The target was the RNA polymerase II subunit RPB7 from a eukaryote.

Target sequence: MFYHISLEHEILLHPRYFGPQLLDTVKQKLYTEVEGTCTGKYGFVVAVTTIDNIGAGIIQPGQGFVVYPVKYKAIVFRPFKGEVLDAIVTQVNKVGMFAEIGPLSCFISHHSIPEDMQFCPNVNPACYKSKEEDVVIQADDEIRLKIVGTRVDATGIFAIGTLMDDYLGNRIFNVVLQGI
Starting binder, a 72-residue minibinder and the first template: ALKRFVINFFNNFDDELTEEELKKIINKLIKQVKIRRQKSSSKKRQKRFEKEIKLTRKLVKFLLKEHRKRKA

The predicted pose of the binder on its target:
Amino acid sequence: MFYHISLEHEILLHPRYFGPQLLDTVKQKLYTEVEGTCTGKYGFVVAVTTIDNIGAGIIQPGQGFVVYPVKYKAIVFRPFKGEVLDAIVTQVNKVGMFAEIGPLSCFISHHSIPEDMQFCPNVNPACYKSKEEDVVIQADDEIRLKIVGTRVDATGIFAIGTLMDDYLGNRIFNVVLQGI
Amino acid sequence: ALKRFVINFFNNFDDELTEEELKKIINKLIKQVKIRRQKSSSKKRQKRFEKEIKLTRKLVKFLLKEHRKRKA
């Protein structure tokens, strides 16, 4: 889930920033450019912990800037297949539901929602509802899901989840059933 | 979910990181989750989320005090 790993990033710097505060400028650009980003290989970058090395600047002839290779360590968040995680539902529609696992997005196909839960588009907000178990899942509900896979795109990593297992689904209803 | 997500972070790194590092990183994590929630929620749901943040911050203060006691 959370990992402390070594990473590399290239900082582009315009010559106007050269001077005695060059190191501080490179450090601040690093934090700004990497913290809060998501990559498919490493997941979501929570925070930079150490800057291990700022390499020599590499002049980019014809572009008017210098490239600094930076080696650093950061704490990242990356879900793996089979992890059971809690999420907040953000959207519900006919094809399934979208949720957020902390800073990451997750999709749950309607094929991964228990069959007894039916999509109800005619209420506000729309929901999935089971009459037999008196369970509702709608936007802003907390759910427990299992990761069945991850997808990588140009913006980062996207999780694929399922509610098709015991103790998965809306946490409020599951807790009540277990505690009664 | 935010509270449990933060507890999972703390349990992974409480032995590796200092109190100040834990506090700083947890604040950054909470901030990033807030930014993602801001554009997709109603004002009522934003107020509920702000209450969850307050409870999470109280829990973090307790966990950091226990961490300080163990390291002392």
């Amino acid at each position: 889930m959370f990992y402390h790993i070594s990473l590399e990033h290239e900082i582009l710097l315009h010559p106007r920033y050269f001077g005695p505060q060059l190191l501080d400028t490179v450090k601040q650009k690093l934090y700004t450019e990497v913290e809060g980003t998501c990559t498919g290989k490493y997941g979501f970058v929570v925070a930079v912990t150490t800057i291990d090395n700022i390499g020599a600047g590499i002049i980019q002839p014809g572009q008017g800037f210098v490239v600094y290779p930076v080696k650093y360590k950061a704490i990242v968040f990356r879900p793996f297949k089979g992890e059971v995680l809690d999420a907040i539902v953000t959207q519900v529609n006919k094809v399934g539901m979208f949720a957020e696992i902390g800073p990451l997005s997750c999709f749950i196909s309607h094929h991964s929602i228990p069959e007894d839960m039916q999509f109800c588009p005619n209420v506000n907000p729309a929901c999935y509802k089971s009459k037999e178990e008196d369970v509702v899942i709608q936007a802003d509900d907390e759910i427990r899901l299992k990761i069945v896979g991850t997808r990588v795109d140009a913006t980062g990593i996207f999780a694929i989840g399922t509610l098709m297992d015991d103790y998965l689904g809306n946490r409020i209803f599951n807790v009540v059933l277990q505690g009664i | 979910a935010l509270k449990r997500f933060v507890i999972n972070f703390f349990n992974n790194f409480d032995d590796e990181l200092t109190e100040e590092e834990l506090k700083k990183i947890i604040n950054k994590l909470i901030k990033q989750v807030k930014i993602r929630r801001q554009k997709s929620s109603s004002k009522k749901r934003q107020k509920r989320f702000e209450k969850e943040i307050k409870l999470t911050r109280k829990l973090v203060k307790f966990l950091l005090k226990e961490h300080r006691k163990r390291k002392a």

All structures and outcomes below came from computation; nothing here was measured at the bench.

## Design 1: positions 13, 25 and 36

When F13→L, I25→L and R36→M were introduced, the complex with the target was predicted to be much weaker. The template stayed as it was. In the template, F13 on helix 1 lay against the target's F2, Y3 and I75. On helix 2, I25 touched the target's A47, and R36 rested on P103 while its side chain hydrogen-bonded to that residue's backbone. The model found no reliable placement for the changed binder, so no new contacts could be read. One likely cost was at position 36, where methionine has neither arginine's charge nor its hydrogen-bonding ability.

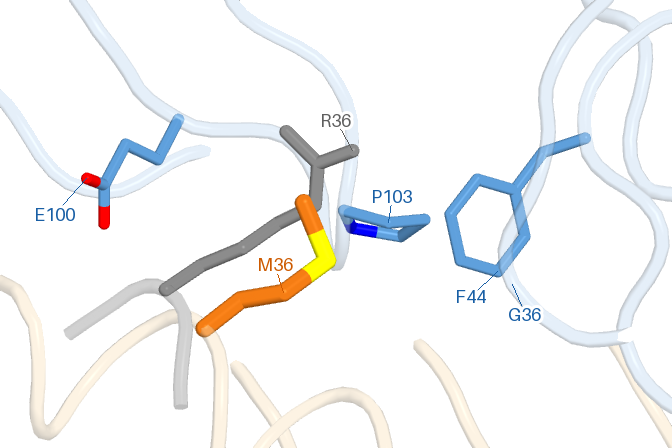
Close-up of R36→M, with the old side chain in gray, the new one in orange and the target's G36, F44, E100 and P103 in blue. Each close-up shows one of several predicted models, with close polar atoms joined by dashes; a bond that most other predictions lack is treated as absent in the text.

## Design 2: positions 13, 16 and 37

If F13→H, E16→K and R37→I were applied to the template, binding was predicted to go down. The template was kept. F13 had its hydrophobic contacts with the target's F2, Y3 and I75. E16, also on helix 1, hydrogen-bonded to the target's H4, and R37 on helix 2 only grazed the target's I88 and E100. Again the binder could not be placed with confidence. Histidine is more polar than phenylalanine, which probably suited that hydrophobic spot poorly, though the three mutations could not be separated.

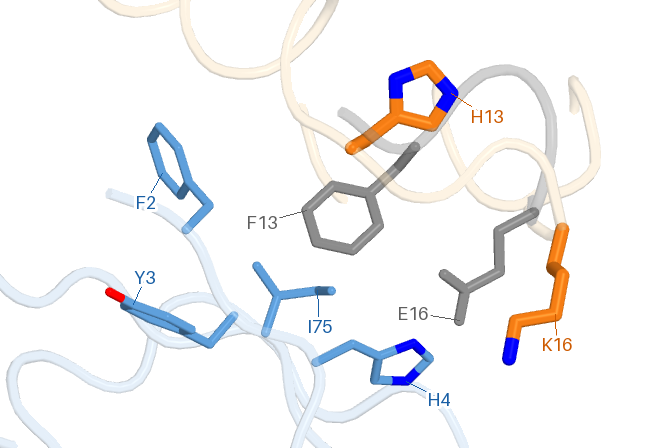
Close-up of F13→H and E16→K beside the target's F2, Y3, H4 and I75.

## Design 3: positions 1, 16 and 45

Carrying A1→F, E16→T and R45→Y, the binder was expected to attach to the target less firmly. The template did not change. A1, in the loop before helix 1, had been in contact with the target's D86, A87 and I88. E16 held its hydrogen bond to the target's H4, and R45 on helix 3 formed a salt bridge with the target's D140. The prediction gave no dependable position for the new side chains. Threonine is shorter than glutamate and uncharged, so it may not have replaced the link to H4.

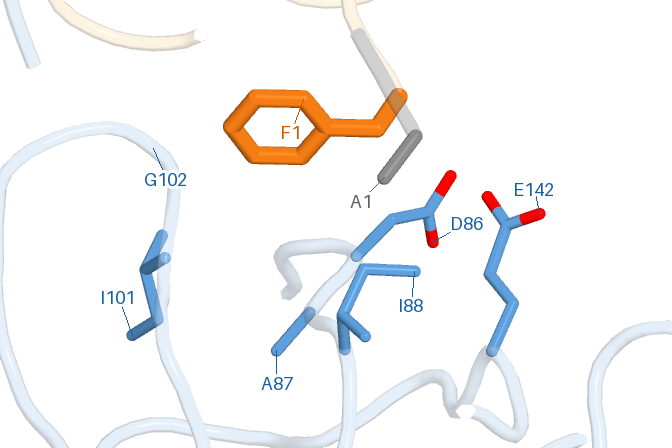
Close-up of A1→F near the target's D86, A87, I88, I101, G102 and E142.

## Design 4: positions 13, 33 and 36

Carrying F13→Y, V33→A and R36→W, the complex with the target appeared less stable than the template in the prediction. The template was retained. F13 had covered the target's F2, Y3 and I75. V33 on helix 2 touched the target's G102 and P103, next to R36 with its contact and hydrogen bond at P103. The modelled pose was too uncertain to show what replaced them. Alanine is smaller than valine, so V33→A probably gave up some hydrophobic contact, but its share of the drop is unknown.

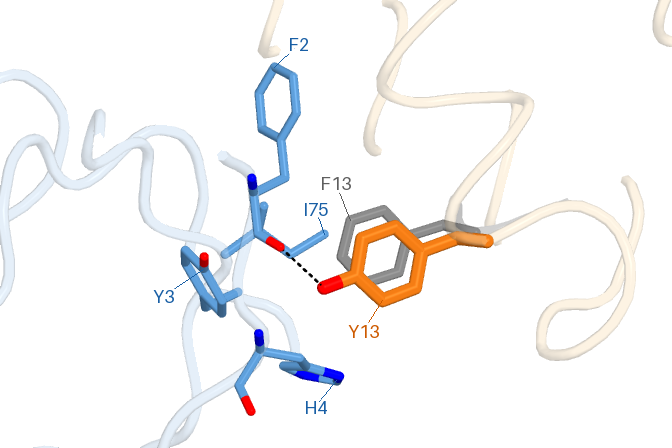
Close-up of F13→Y with the target's F2, Y3, H4 and I75.

## Design 5: positions 5, 13 and 28

When F5→K, F13→L and K28→R were introduced, the complex with the target was computed to be far weaker. The template stood. F5 on helix 1 had sat among the target's F2, F77, G102 and P103, while F13 covered F2, Y3 and I75. K28 on helix 2 paired with the target's E35 in a salt bridge. No trustworthy pose came back for the variant. F5→K put a charged side chain where an aromatic one had met the target's own aromatics, a likely penalty. K28→R kept the positive charge, so charge alone gave no reason to blame it.

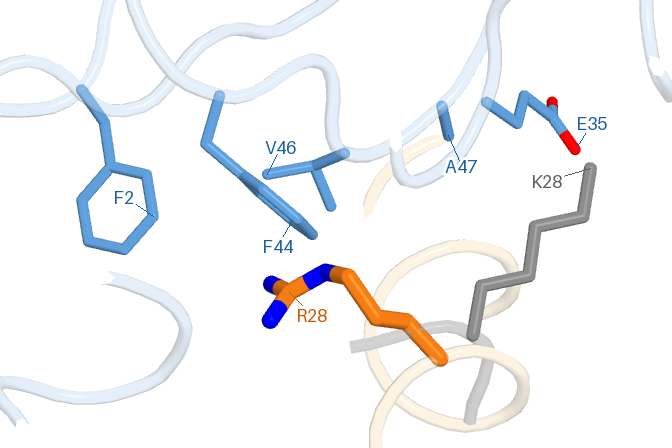
Close-up of K28→R, the variant laid onto the earlier design's pose, with the target's F2, E35, F44, V46 and A47.

## Design 6: positions 13, 28 and 29

If F13→W, K28→P and L29→V were applied, binding was predicted to go down sharply. The template was not replaced. F13 had its place over the target's F2, Y3 and I75, K28 its salt bridge with the target's E35, and L29 on helix 2 its contact with the target's V46. The variant's position on the target remained unresolved. Proline tends to disrupt a helix and cannot supply lysine's positive charge, so K28→P was probably harmful, whatever the other two added.

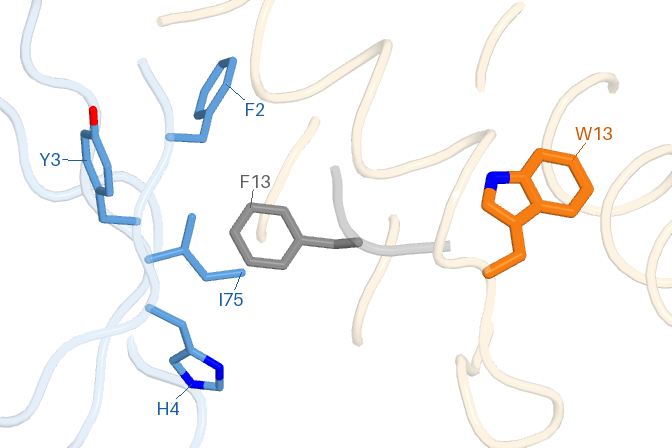
Close-up of F13→W, the variant laid onto the earlier design's pose, with the target's F2, Y3, H4 and I75.

## Design 7: positions 21, 32 and 45

Carrying E21→Q, Q32→F and R45→T, the binder was predicted to attach to the target much more firmly. All three mutations were carried forward as the new template. On helix 2, E21 had made no lasting contact, whereas the Q21 side chain hydrogen-bonded to the backbone of the target's T49. Q32 had touched the target's G36 and F44; F32 reached E35 and V46 as well. On helix 3, T45 still touched the target's D140 but without R45's salt bridge. The larger hydrophobic surface at position 32 probably helped, though the gain belonged to the set.

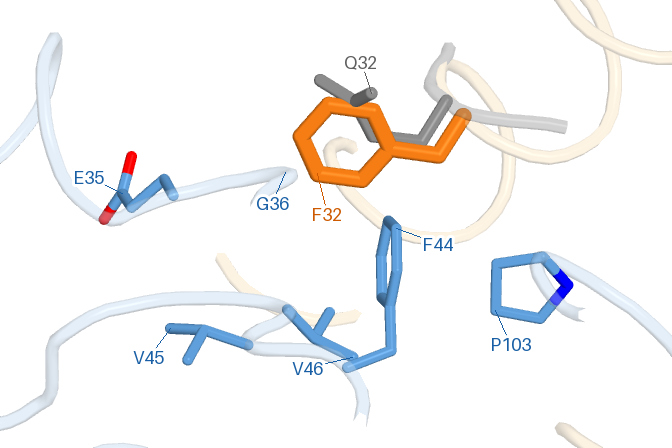
Close-up of Q32→F with the target's E35, G36, F44, V45, V46 and P103.

## Design 8: positions 9, 13 and 32

Carrying F9→W, F13→M and F32→Y, the complex with the target appeared far less stable than the template in the model. The template stayed in place. F9 on helix 1 had contacted the target's F2 and I75, and F13 now reached F2, Y3, H4 and I75. Neither W9 nor M13 kept a steady contact. Y32 held on to the target's G36, F44 and V46, lost E35, and added side-chain hydrogen bonds to the backbone of G36 and V46. Those bonds apparently did not make up for the hydrophobic contact lost on helix 1.

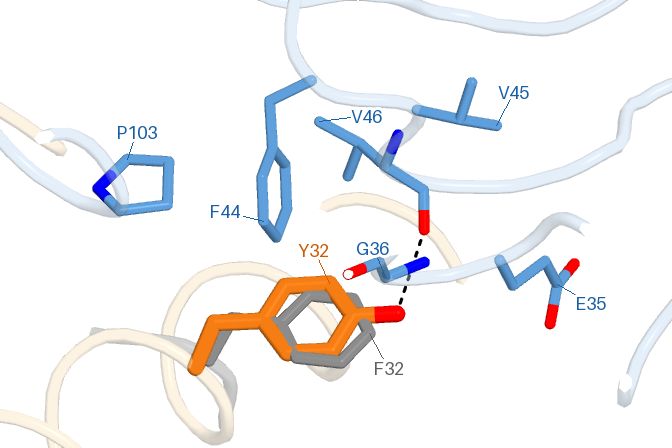
Close-up of F32→Y with the target's E35, G36, F44, V45, V46 and P103.

## Design 9: positions 5, 7 and 25

When F5→Y, I7→L and I25→V were introduced, the complex with the target was predicted to be tighter. The three mutations went into the new template. Y5 kept every contact F5 had made, with the target's M1, F2, F77, I101 and G102, and its side chain gained hydrogen bonds to the backbone of D86 and G102. Position 7, on helix 1, had no steady target contact before or after. V25 kept I25's contact with the target's I75 and also touched A47. Tyrosine's hydroxyl, added to a retained aromatic ring, was a plausible source of the gain, but no variant tested it alone.

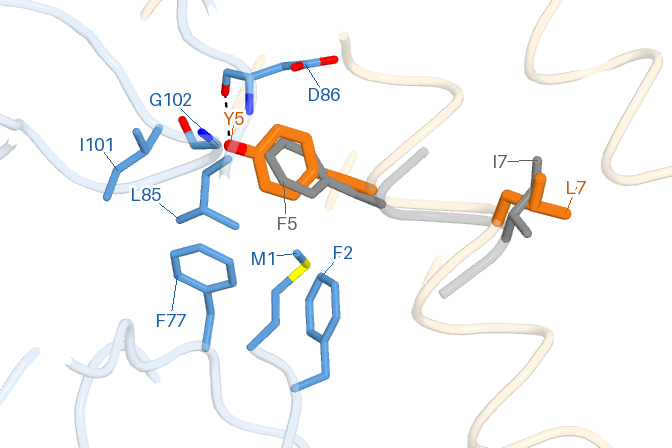
Close-up of F5→Y and I7→L with the target's M1, F2, F77, L85, D86, I101 and G102.

## Design 10: positions 36, 37 and 44

If R36→K, R37→L and K44→R were applied, binding was predicted to stay about flat. The template was left unchanged. R36 had by then a salt bridge with the target's E100, a hydrogen bond to S105, another to the backbone of P103, and contacts with P103 and L104. K36 kept all of these except the bond to the P103 backbone. L37 touched the target's I88, as R37 had, and E100 too. R44, on helix 3, only grazed D140. Keeping a positive charge at position 36 probably preserved most of what mattered there.

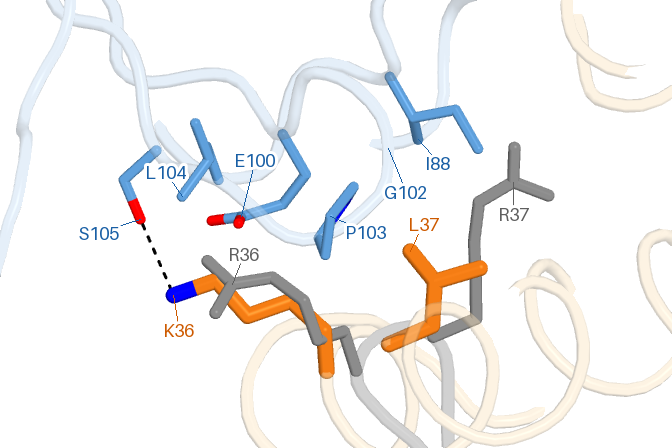
Close-up of R36→K and R37→L with the target's I88, E100, G102, P103, L104 and S105.

## Design 11: positions 24, 44 and 49

Carrying K24→H, K44→R and F49→R, the binder was expected to attach to the target less firmly. The template remained. K24 on helix 2 had formed a salt bridge with the target's E35, touched A47 and hydrogen-bonded through its side chain to the backbone of V48. H24 kept only a hydrogen bond to E35 and moved against Y31. On helix 3, R44 found no steady partner, while R49 made a new salt bridge with the target's D140. Histidine usually carries less positive charge than lysine, which may explain the weaker hold on E35.

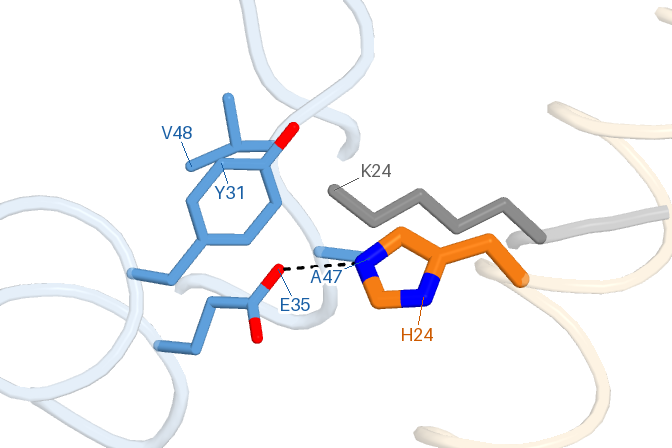
Close-up of K24→H with the target's Y31, E35, A47 and V48.

## Design 12: positions 8, 13 and 48

Carrying N8→W, F13→Y and R48→K, the complex with the target appeared less stable than the template by prediction. The template was kept. On helix 1, W8 held N8's contact with the target's M1 and added F2. Y13 kept all of F13's neighbors and gained side-chain hydrogen bonds to the backbone of F2 and H4. On helix 3, K48 lost R48's hydrogen bond to the backbone of D140. That was the one visible loss at the mutated positions, and the contacts did not otherwise account for the result.

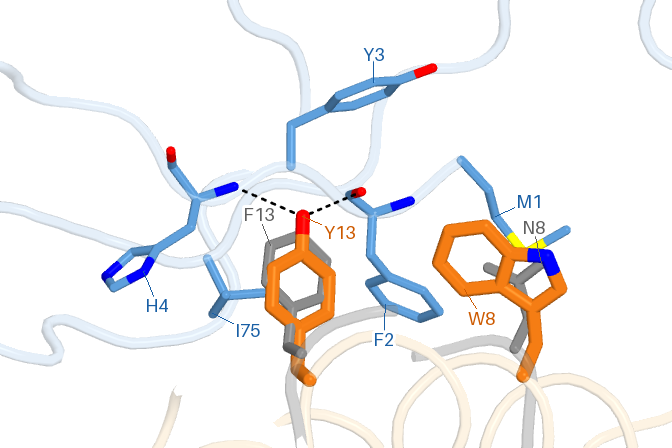
Close-up of F13→Y and N8→W with the target's M1, F2, Y3, H4 and I75.

## Design 13: positions 29, 32 and 45

When L29→Q, F32→Q and T45→R were introduced, the complex with the target was modelled as much weaker. The template stood. L29 had been against the target's F2, F32 against G36, F44 and V46, and T45 had touched and hydrogen-bonded to D140. The altered binder had no well-defined pose. Two hydrophobic side chains had become polar glutamines beside a largely hydrophobic patch, a probable cause of much of the loss.

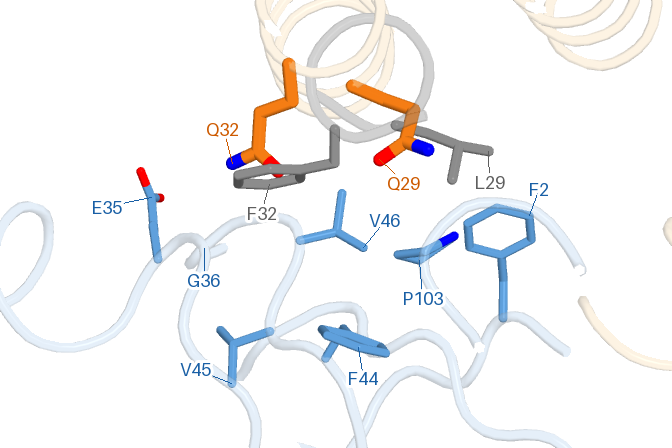
Close-up of F32→Q and L29→Q with the target's F2, E35, G36, F44, V45, V46 and P103.

## Design 14: positions 9, 13 and 32

If F9→I, F13→L and F32→P were applied, binding was predicted to go down by a large margin. The template did not move. I9 kept the target's F2 but lost I75. L13 kept F2, Y3 and I75 but lost H4. P32 lost all steady contact with the target, where F32 had met G36, F44 and V46. Three aromatic rings were gone at once, and the lost surface probably counted heavily.

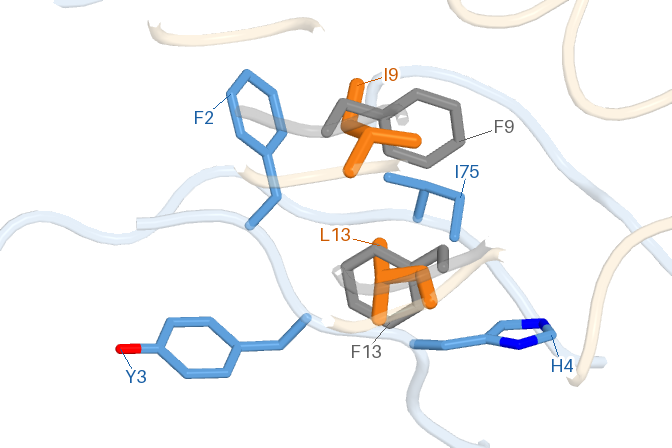
Close-up of F13→L and F9→I with the target's F2, Y3, H4 and I75.

## Design 15: positions 29, 37 and 45

Carrying L29→I, R37→K and T45→R, the binder was predicted to attach to the target far less firmly. The template was retained. I29 still met the target's F2, K37 only grazed I88, and R45 touched D140 without T45's hydrogen bond. Elsewhere, A1's backbone lost its hydrogen bond to the target's E142, and K28 no longer lay against E35. These changes looked too modest to explain so large a drop.

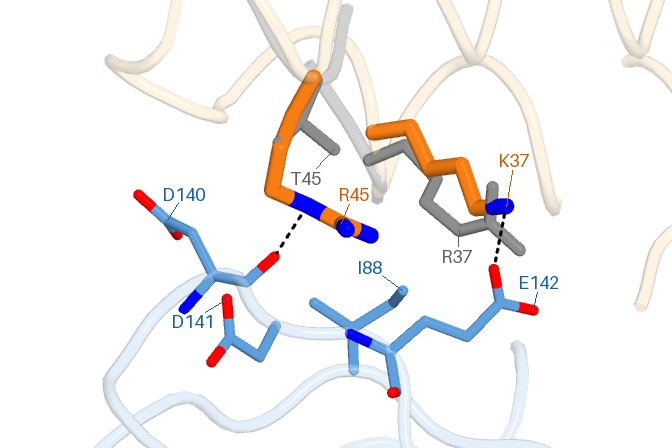
Close-up of T45→R and R37→K, the old binder laid onto the new pose, with the target's I88, D140, D141 and E142.

## Final design

The overall best was the template set by design 9, carrying E21→Q, Q32→F, R45→T, F5→Y, I7→L and I25→V. It was predicted to bind far more strongly than the starting binder, with a confidently modelled interface.

Final sequence: ALKRYVLNFFNNFDDELTEEQLKKVINKLIKFVKIRRQKSSSKKTQKRFEKEIKLTRKLVKFLLKEHRKRKA

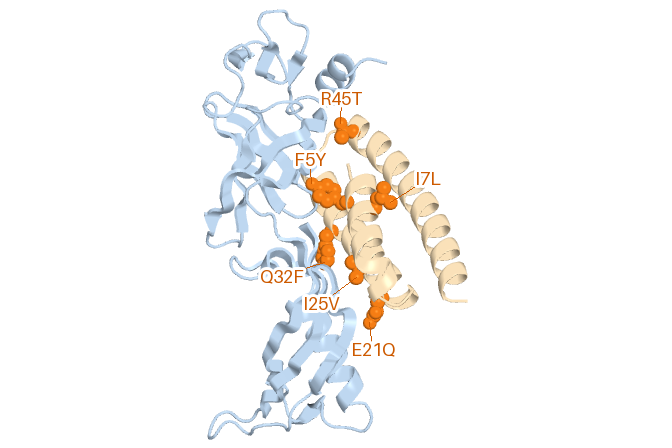
The whole final complex, with the target in pale blue, the binder in pale orange and the side chains that differ from the start as orange spheres.

## What this target wants from a binder

The predictions favored an aromatic face on helix 1. Position 5 did best as tyrosine, against the target's M1, F2, F77, I101 and G102, and lysine there came with a large loss. Phenylalanine was the safest choice at 9 and 13, near F2 and I75. Every replacement tried at 13 (L, H, Y, W and M) sat in a weaker design, though always with other mutations.

On helix 2, the predictions favored phenylalanine at 32, over G36, F44 and V46; tyrosine, glutamine and proline all came with large losses. Leucine at 29 and a small hydrophobic residue such as valine at 25 also belonged to the best design.

Positive charge suited the positions facing the target's acidic residues: lysine at 24 and 28 near E35, and arginine or lysine at 36 near E100. Glutamate at 16 was worth keeping for H4, and glutamine at 21 for the backbone of T49. At 45, near D140, threonine was favored over arginine, despite the lost salt bridge, and the contacts did not show why.

The patterns to avoid were polar or charged residues in the hydrophobic patch, proline within helix 2, and uncharged residues at 36. Because mutations always came in threes, each of these remains a lead to test singly.